Nanobody designs against a TetR family transcriptional regulator from Paraburkholderia

The target is a TetR family transcriptional regulator from Paraburkholderia, a member of a large class of bacterial DNA-binding proteins; the chain used here may be one domain of it. The binder is a nanobody of 123 residues. Both are numbered sequentially along the chains shown, so binder numbers do not follow an antibody scheme.

Target sequence: MRRTKEASWETRNQILDAAEHVFLERGVAATTLAQVASSAHVSRGAIYWHFENKSDLFSSMVERIMLPTESFVASIERVCESDPLGRMRAVLIASLRDAACNPRTWRVLNVIFTKCELTDDSGAMLLRCRTAAVELRARLKVALHEAMLKGQLPSALDVEYASTLLQALWAGVLRESLLDSSVIELDRDAERIVETWLDVLRHSHACLTAWHALRQDVAAHLSHA
Starting design: QVQLVESGGGLVQAGGSLRLSCTASGRTSSINLMAWFRQAPGKERDRVSAILPDLPLTWYHDSVKGRFTISRDNAKNTVYLQMNSLKPEDTAVYYCAAVDGRRGYPGNEFDYWGQGTQVTVSS

Modelled complex:
């Protein structure tokens, strides 16, 4: 008898929930689909119906936390259309708080940052994580350009550098919080953290497109001395 | 050493249209941002629209969104502002401005300014 679309989707989500816990407990490399099926109380046949392999399961787990983020961003874009910097600020704060307060987000990020062995054998899973990072950075670039065009950020801001810096700072704060939550309290300090990052972009000479030309001039001067 | 020259201003009835042009000359390769500003009598100068020279990204003030369109012709070093459905509130001197990408300090100021062109919308 064929399962309903709703029942099949519920089974798929049960498997993903189990995968989050098994990956978190055992690490990605040591986890098998049989272990996930056992944890989800489904047959091995049922897990293969939904997922081709461990890499597919991992990618689907990552996607499940990315889709709600995209919906939130879209809803804020409609409400905050006239304030690109304020919209970016809100999204960054919400992403840090979601990591702190949403158990699914916390588990998936923990797996990605601390339980995924980035070896030669994990190439497809590494690719999925790199793809997500590229997509997030592309959205940051658009937001930075919009804020620059409106005059909310410096007119000569180096958007390639600034977007890379923001993504690195975001990942670093998350990773340090996952290693020791007493060092970085994301729920308490999300707003303060994001304001610090934005102040760097507003005021730092190192974030300007002219930075490399200034460094080259100093180096050339010193070599003649 | 960038010079900006505006043209296309004038008198128009409410509901009408005008197209402003801003031609840049000199060291135009250093420009990384161009914008239109306007200043009504007794009011501060406001940013109306902005455009990047190399990316298809634009910005509009809420009061002109849907009515004004900024565009560029890089071969002519010219930026345009197409102003449709004009209202008496759009009456102002319109200025073209540009940012030098070689600027060594943070800020949202513009480095180069045109002389301005008067736009008057009668009711």
């Amino acid at each position: 008898m064929r399962r309903t679309k709703e029942a099949s989707w519920e089974t798929r989500n049960q498997i993903l929930d189990a995968a989050e816990h098994v990956f978190l407990e055992r690490g990605v490399a040591a986890t098998t689909l049989a272990q996930v099926a056992s944890s989800a109380h489904v047959s091995r046949g049922a897990i293969y119906w939904h997922f081709e392999n461990k890499s597919d399961l991992f990618s689907s787990m990552v996607e499940r936390i990315m889709l709600p983020t995209e919906s939130f961003v879209a809803s804020i874009e409609r409400v905050c259309e006239s304030d690109p910097l304020g919209r970016m600020r809100a999204v960054l704060i919400a992403s840090l708080r979601d990591a702190a307060c949403n158990p699914r987000t916390w588990r998936v990020l923990n797996v990605i940052f601390t339980k995924c062995e980035l070896t030669d054998d994990s190439g497809a899973m590494l690719l999925r994580c790199r793809t997500a990072a590229v997509e997030l950075r592309a959205r940051l670039k658009v937001a930075l350009h919009e804020a620059m065009l409106k005059g909310q950020l410096p007119s000569a801001l180096d958007v390639e550098y600034a977007s890379t810096l923001l993504q690195a700072l975001w990942a670093g704060v998350l990773r340090e919080s996952l290693l020791d939550s007493s060092v970085i309290e994301l729920d308490r300090d999300a707003e303060r953290i994001v304001e610090t990052w934005l102040d760097v972009l507003r005021h730092s000479h190192a974030c300007l497109t002219a930075w490399h030309a200034l460094r080259q001039d100093v180096a050339a001067h010193l070599s003649h001395a | 050493q960038v010079q900006l020259v505006e043209s296309g201003g004038g008198l128009v009835q409410a509901g009408g249209s005008l197209r402003l042009s801003c031609t840049a000359s000199g060291r135009t390769s250093s420009i990384n941002l161009m914008a239109w500003f306007r200043q009504a009598p007794g009011k501060e100068r406001d940013r109306v629209s902005a455009i990047l020279p190399d990316l298809p990204l634009t910005w509009y003030h809420d009061s002109v969104k849907g009515r004004f369109t900024i565009s560029r012709d890089n071969a002519k070093n010219t930026v345009y502002l197409q102003m449709n459905s004009l209202k008496p509130e759009d009456t102002a001197v319109y200025y073209c401005a540009a940012v030098d990408g070689r600027r060594g300090y943070p800020g949202n100021e513009f480095d180069y300014w045109g002389q301005g062109t008067q736009v008057t919308v009668s009711s």

All structures and outcomes here are computed, taken from a model's own scoring of the interface, and none is a laboratory measurement.

The site on the target has two main parts. One is the end of a helix, from V142 through H145 and L149 to K150, with the loop that follows it, G151 to A156. The other is a later stretch, from R202 through H203 and H205 to A210. In the starting design, CDR2 covers the helix: L52, L55 and L57 lie against H145, while A50, L52 and W59 meet L149. CDR1 adds L33, on L149 and S155, and N32, whose side chain H-bonds to the backbone of S155. CDR3 reaches the loop and the later stretch, with P106 set among P154, H203, H205 and L208. From the framework, R47 H-bonds to the backbone of L149 and K65 forms a salt bridge with E81.

Each design below changes the baseline, the best design so far. A design that is predicted to be better becomes the new baseline; otherwise the baseline stays as it is.

1. The first design carries one mutation, L57Y, in CDR2. In the baseline, L57 rests against the target's H145. The change is far inferior by the score. The model does not settle on a reliable placement for the complex, so no new contacts can be read for Y57. Tyrosine is larger than leucine and carries a polar hydroxyl, and either feature may suit this spot poorly. Since the mutation is alone, the loss belongs to it.

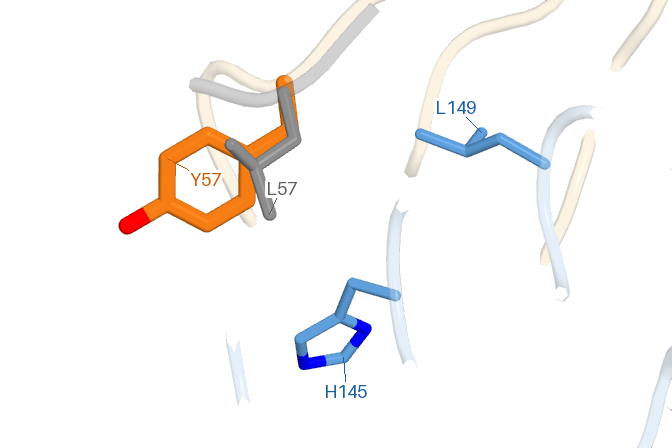
L57Y in CDR2, with the old side chain gray, the new one orange, and the target's H145 and L149 blue. These views use one predicted model apiece and draw its polar contacts as dashes; only those that persist from model to model count as bonds in the text.

2. This design combines L33Y in CDR1 with L55H and T58M in CDR2. L33 sits against L149 and S155, L55 covers H145, and T58 only skims L149. The combination is strongly disfavored by the calculation. With no dependable pose, the new contacts are unknown. One possible reason is that L33Y and L55H both put more polar groups where leucine met the target, but the three mutations cannot be separated.

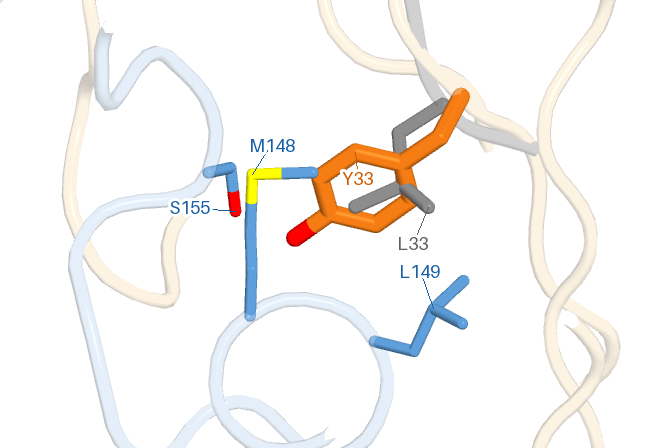
L33Y in CDR1, shown near M148, L149 and S155 of the target.

3. Here L55T in CDR2 joins P106L and G107V in CDR3. L55 covers H145, P106 nestles among P154, H203, H205 and L208, and G107 shares a backbone-to-backbone H-bond with S155. Together the mutations are predicted to be severely damaging. The modelled complex is too uncertain to show what replaces the old contacts. Valine and leucine are both bulkier than the residues they replace in CDR3, which may disturb a close fit, though L55T could also contribute.

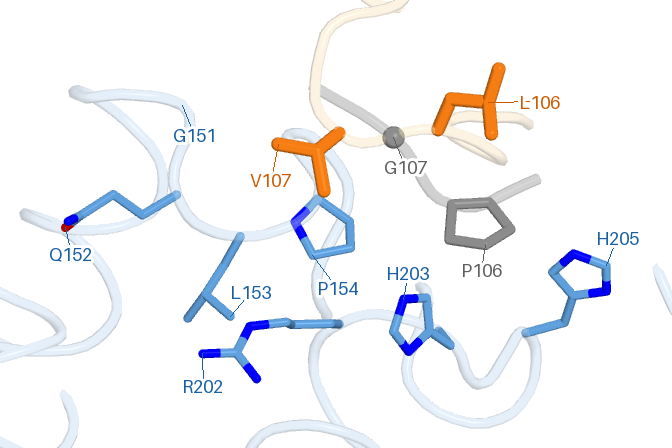
P106L and G107V in CDR3, beside the target's loop G151 to P154 and R202, H203 and H205.

4. The next design is L57M + G101V + G104N. L57 lies on H145, the backbone of G101 H-bonds to T209, and G104 makes slight contact with H205 and L208. The design is superior by the score, and all three mutations pass into the new baseline. M57 stays on H145, so a flexible, nonpolar side chain appears to be accepted there. The backbone of V101 keeps its bond to T209 and adds one to the backbone of A210, while N104 still makes only light contact, now including A210. Elsewhere, the backbones of N108 and E109 gain H-bonds to S155, and the N32 side chain loses its own. Which mutation deserves the credit is not known.

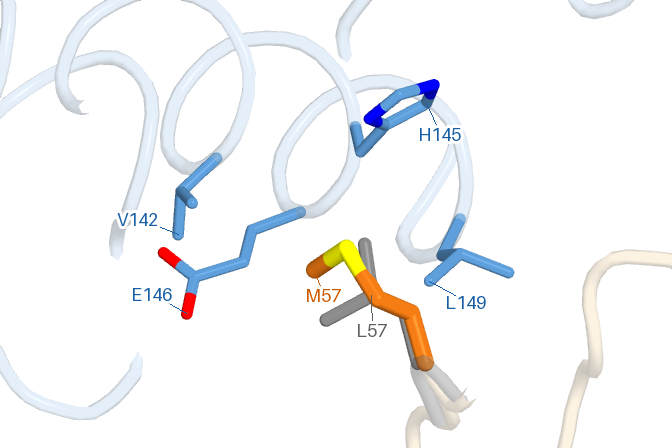
L57M in CDR2, with V142, H145, E146 and L149 of the target.

5. A single mutation follows in CDR1, L33M. L33 packs against L149 and S155. This change is predicted to stabilize the complex, and M33 is carried forward. The new side chain lies on M148 and L149, giving up S155. Methionine is nonpolar like leucine but longer and more flexible, which may help it reach along the helix. Here the gain can be assigned to the one mutation made.

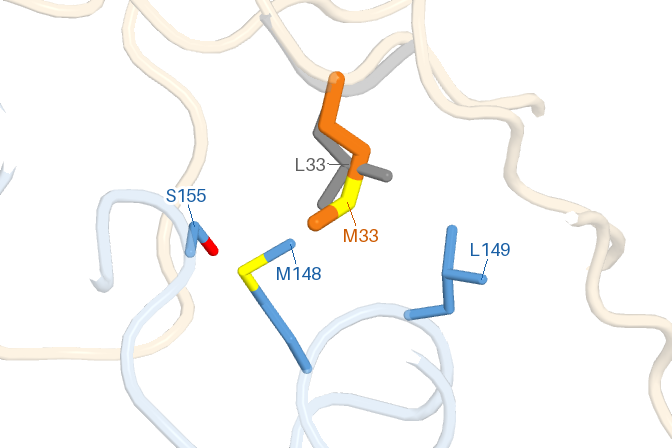
L33M in CDR1, with the target's M148, L149 and S155.

6. This design tests M57L + T58L in CDR2 with F110L at the end of CDR3. M57 now touches V142, H145 and E146; T58 skims L149, and F110 lightly meets S155. The set is far inferior by the score, and the model gives no trustworthy placement. Leucine at 57 was present in the starting design, so that reversal alone is not an obvious cause. The other two mutations, or the combination, may matter more, but the contacts do not settle it.

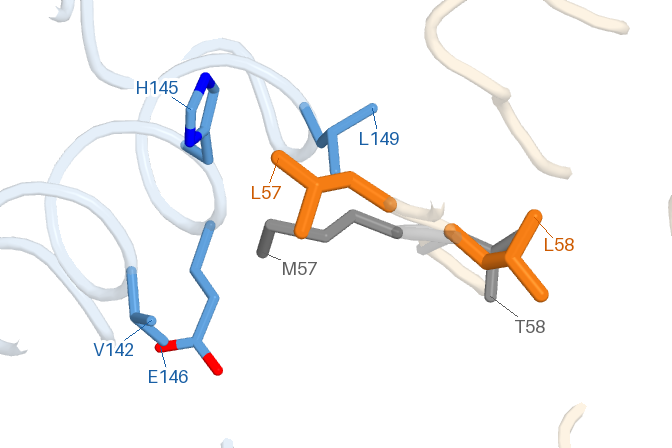
M57L and T58L in CDR2, near V142, H145, E146 and L149 of the target.

7. Three CDR3 mutations come together: D100E, P106D and G107E. D100 has a faint contact with A156, P106 rests on P154, H203 and H205, and G107 bonds backbone to backbone with S155. The calculation disfavors the design by a wide margin. No new contacts can be described with confidence. D100E keeps its charge, so the more drastic changes are at 106 and 107, where a small or nonpolar residue becomes an acid; that is a likely source of trouble, not a proven one.

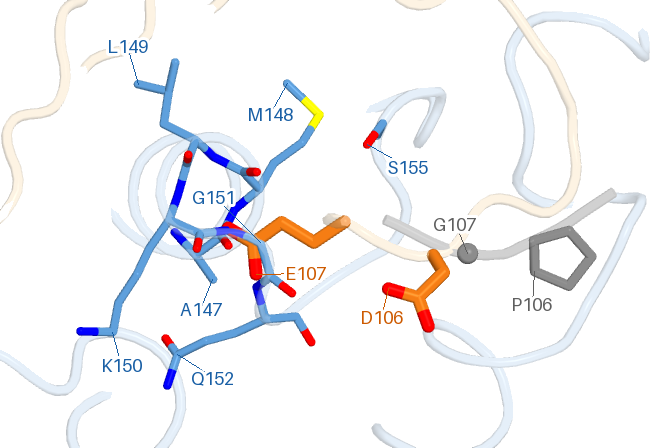
P106D and G107E in CDR3, near the target's helix end and loop, from A147 to Q152 and S155.

8. This design pairs A50G + T58I in CDR2 with N108S in CDR3. A50 packs on L149, which T58 also grazes. N108 lies on G151, its side chain H-bonds to the backbone of G151, and its own backbone H-bonds to S155. The three mutations are predicted to destabilize the complex badly. G50 retains only slight contact with L149, and I58 does no more than T58 did. S108 still lies on G151 and keeps the backbone bond to S155, but the side-chain bond to G151 is gone. The weaker cover of L149 may be part of the cause.

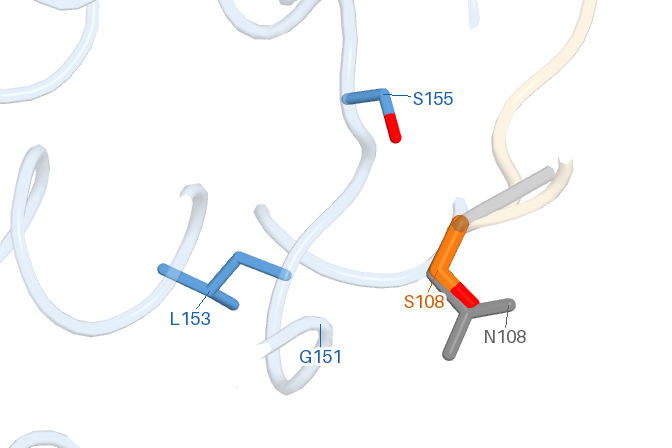
N108S in CDR3, with G151, L153 and S155 of the target.

9. D100F, R103P and N108R all fall in CDR3. D100 brushes A156, R103 packs on that same alanine, and N108 holds G151 and S155 as before. By the score, this design is greatly inferior. The model offers no firm view of the new side chains. R108 is larger than asparagine and charged, which could crowd the contact with G151, but three simultaneous changes leave the cause open.

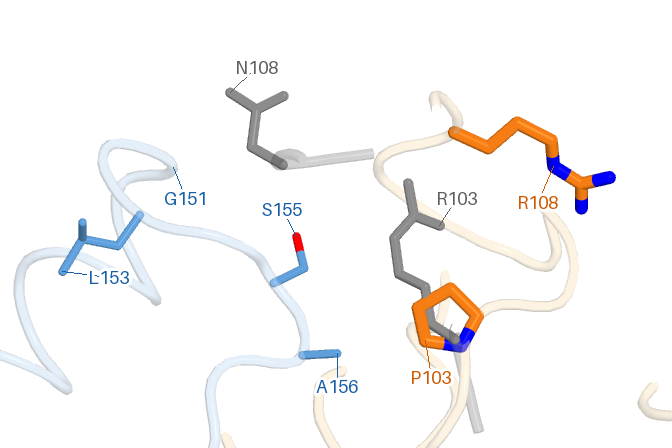
R103P and N108R in CDR3, around G151, L153, S155 and A156 of the target.

10. A CDR2 set comes next: A50L + L52Y + L55E. A50 packs on L149, L52 spans H145 and L149, and L55 covers H145. The result is predicted to be highly damaging, without a reliable pose to inspect. Two of the side chains grow, and the third exchanges a nonpolar group for a negative charge. Such changes may well upset the fit over the helix, although their separate effects are hidden.

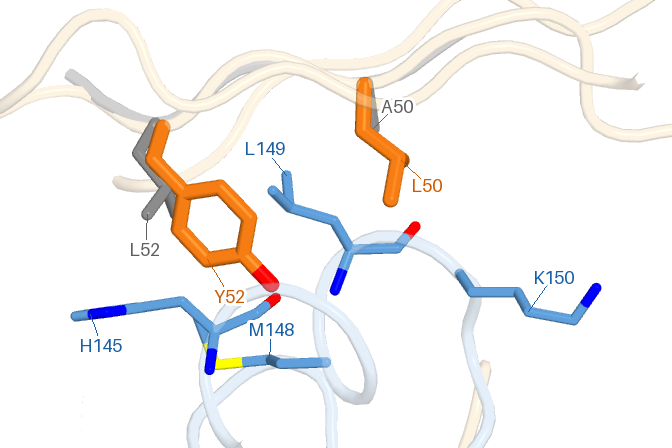
A50L and L52Y in CDR2, over H145, M148, L149 and K150 of the target.

11. This design joins P53W + T58S in CDR2 with N108T in CDR3. P53 has no lasting contact with the target, T58 skims L149, and N108 makes its side-chain bond to the backbone of G151, its packing there and its backbone bond to S155. The set is favored by the calculation, and all three mutations enter the baseline. W53 still has no steady contact, and S58 only skims L149. T108 keeps the packing and the backbone bond but loses the side-chain bond, as S108 did, so that bond does not appear essential. N32 regains its side-chain bond to the backbone of S155 and P106 regains L208, while M33 leaves M148 and V101 loses its two backbone bonds. The contacts do not show clearly why the balance improves.

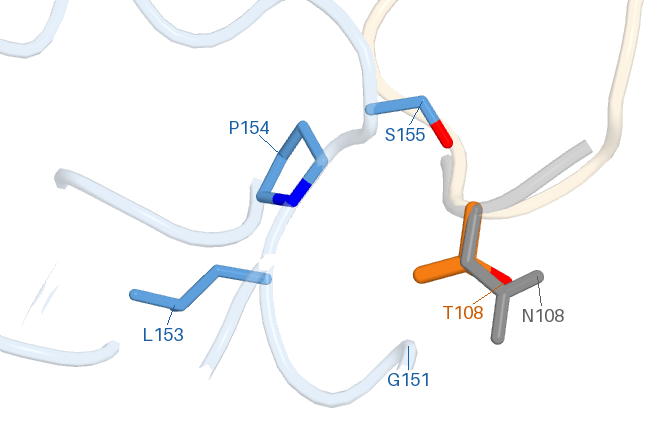
N108T in CDR3, with the target's loop from G151 to S155, drawn at G151, L153, P154 and S155.

12. L52T and M57K in CDR2 are tried with V99Y in CDR3. L52 packs on H145 and L149, M57 on V142 and H145, and V99 on S155. This combination is far inferior by the score, and the model cannot place it dependably. M57K sets a positive charge where a nonpolar side chain met V142, and L52T is shorter and more polar; both are plausible contributors, with V99Y not ruled out.

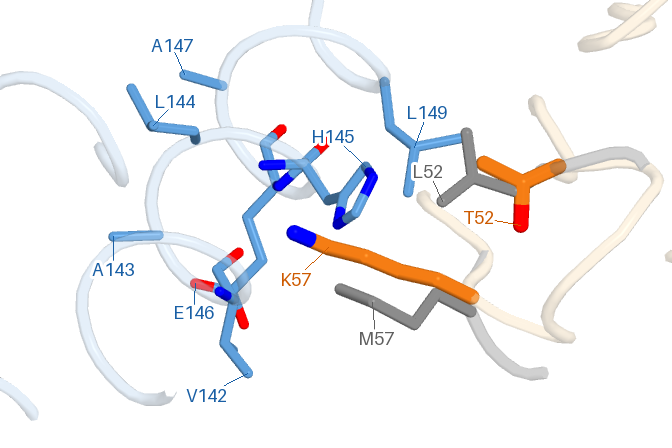
L52T and M57K in CDR2, along the target helix from V142 to A147 and at L149.

13. The mutations here are L52S + L55Q in CDR2 and G107Y in CDR3. L52 covers H145 and L149, L55 covers H145, and G107 holds S155 through a backbone-to-backbone H-bond. The calculation strongly disfavors them together. S52 falls back to a light touch on L149, Q55 stays on H145, and Y107 has no steady contact. M33 regains M148, M57 trades V142 for E146, and N104 reaches A156, but R103 leaves A156 and P106 leaves P154. The small, polar S52 probably covers the helix less well, and the lost bond at 107 may add to the harm.

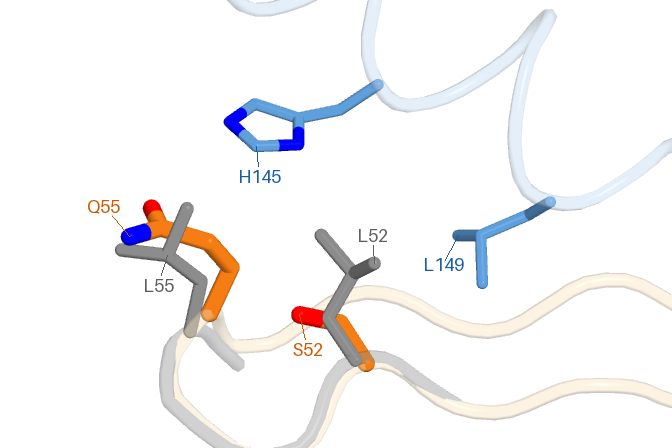
L52S and L55Q in CDR2, with H145 and L149 of the target.

14. CDR3 changes at three places: D100G, R103P and P106V. D100 touches A156 slightly, R103 packs on it, and P106 sits among P154, H203, H205 and L208. The design is predicted to destabilize the complex severely. G100 has no lasting contact, P103 just reaches L214, and V106 keeps only H205. The backbone bond between G107 and S155 also disappears. M33 regains M148, and M57 exchanges V142 for L149, without rescuing the score. The reduced contact around 106 is a reasonable partial explanation.

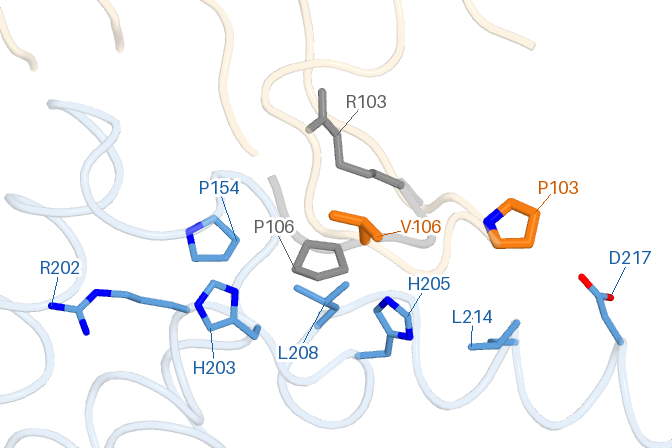
R103P and P106V in CDR3, near P154, R202, H203, H205, L208, L214 and D217 of the target.

15. One mutation is made in CDR3, R102K. R102 makes only slight contact with A210. The change is predicted to be tolerated, with essentially no difference from the baseline, so it is not carried forward. K102 has the same light contact, and the backbone of V101 recovers its H-bond to T209. Both side chains are long and positively charged, which probably explains the neutral result.

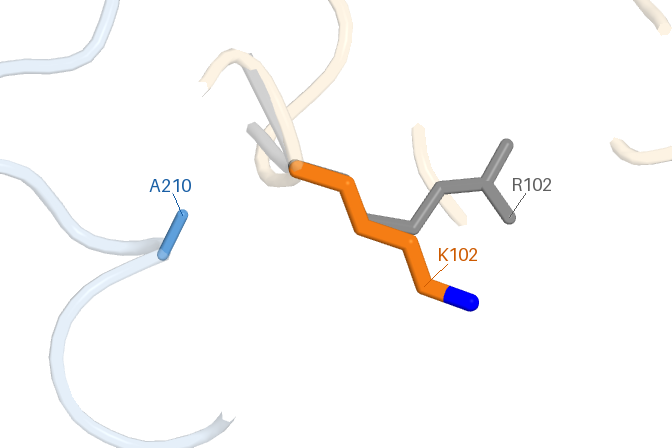
R102K in CDR3, beside A210 of the target.

16. This design has A50W + W59D in CDR2 and P106H in CDR3. A50 packs on L149, W59 on L149 and K150, and P106 on P154, H203, H205 and L208. Its effect is predicted to be very damaging, and its new contacts remain unresolved. A50W greatly enlarges a small residue, while W59D removes a broad aromatic surface. Either could upset the cover of L149, but the design does not separate them from P106H.

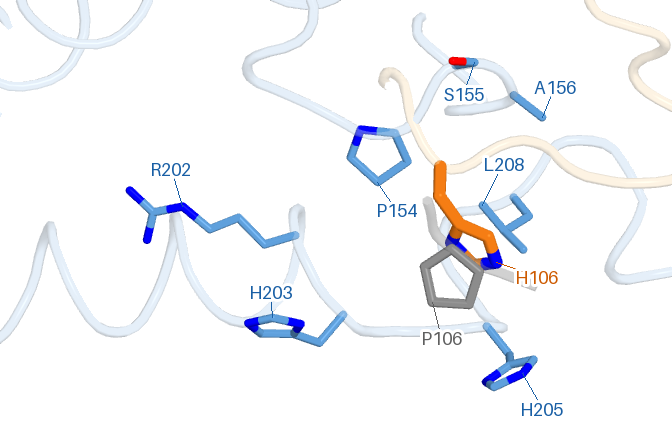
P106H in CDR3, among P154, S155, A156, R202, H203, H205 and L208 of the target.

17. Three neighbors in CDR2 change: A50W, I51W and L52D. A50 lies on L149, I51 barely meets it, and L52 packs on both H145 and L149. The design is heavily disfavored by the calculation, again with no dependable placement. Two large aromatic side chains and a negative charge replace compact, nonpolar residues, a poor match in principle for the surface at L149. The share of each is unknown.

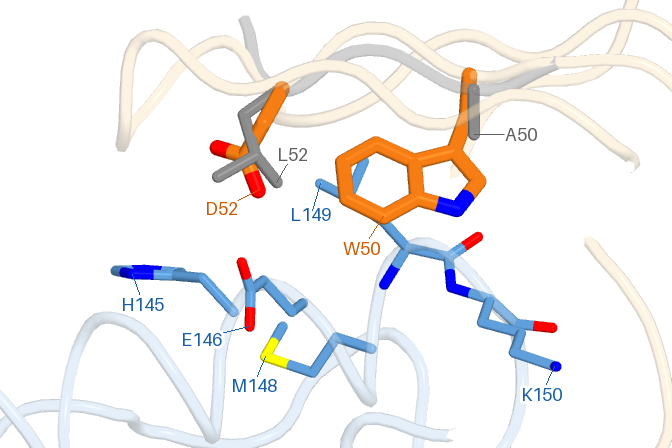
A50W and L52D in CDR2, over H145, E146, M148, L149 and K150 of the target.

The best design overall is the baseline set by P53W + T58S + N108T. It differs from the start by L33M, P53W, L57M, T58S, G101V, G104N and N108T, and is far superior to it by the score. The model places its interface with confidence.

Final design: QVQLVESGGGLVQAGGSLRLSCTASGRTSSINMMAWFRQAPGKERDRVSAILWDLPMSWYHDSVKGRFTISRDNAKNTVYLQMNSLKPEDTAVYYCAAVDVRRNYPGTEFDYWGQGTQVTVSS

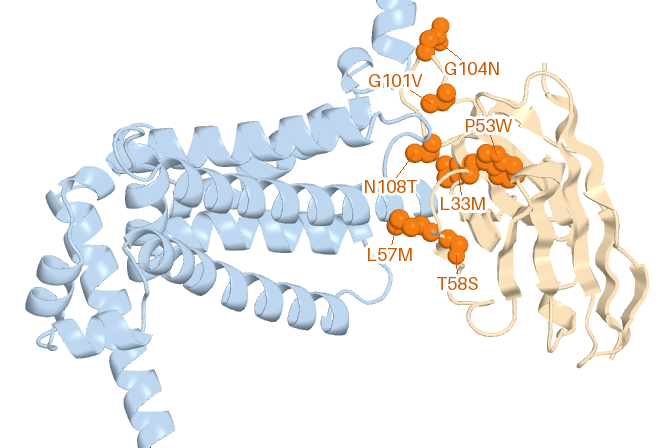
The whole final complex, with the target pale blue, the binder pale orange, and the side chains that differ from the start as orange spheres.

What this target wants from a binder, as far as the predictions show, is a close nonpolar cover over H145 and L149. Binder position 52 carries much of it: leucine is kept, and every design with Y, T, S or D there scores far worse, always alongside other mutations. Position 55 also stays leucine, since designs with H, T, E or Q fail, though Q55 still reaches H145. At 57, methionine appears in the better designs and leucine is workable in the start; tyrosine alone is damaging, and lysine fails in company. Methionine at 33 has the clearest support, because it improves the score by itself.

Position 50 seems to need a small side chain that still touches L149. Alanine does this, while designs with G, L or W are disfavored. W59 is best left in place on L149 and K150, although its replacement is tested only once, in a combination.

In CDR3, the predictions favor keeping P106 against P154 and the H203 to L208 stretch, and G107 for its backbone bond to S155. Every design that alters either fares badly, but never through that mutation alone. Threonine at 108 is compatible with the best score, and serine may not be at fault in its failed design. At 102, a long positive side chain suffices, whether R or K. The benefits seen with V101, N104, W53 and S58 arrive in groups, so they are better treated as a compatible set than as separate rules.

What the predictions advise against is charge or extra polarity on the CDR2 face over the helix, large residues at 50, and added bulk or charge at 106 and 107. Changing several of these positions at once is especially risky, and it also hides which mutation does the harm.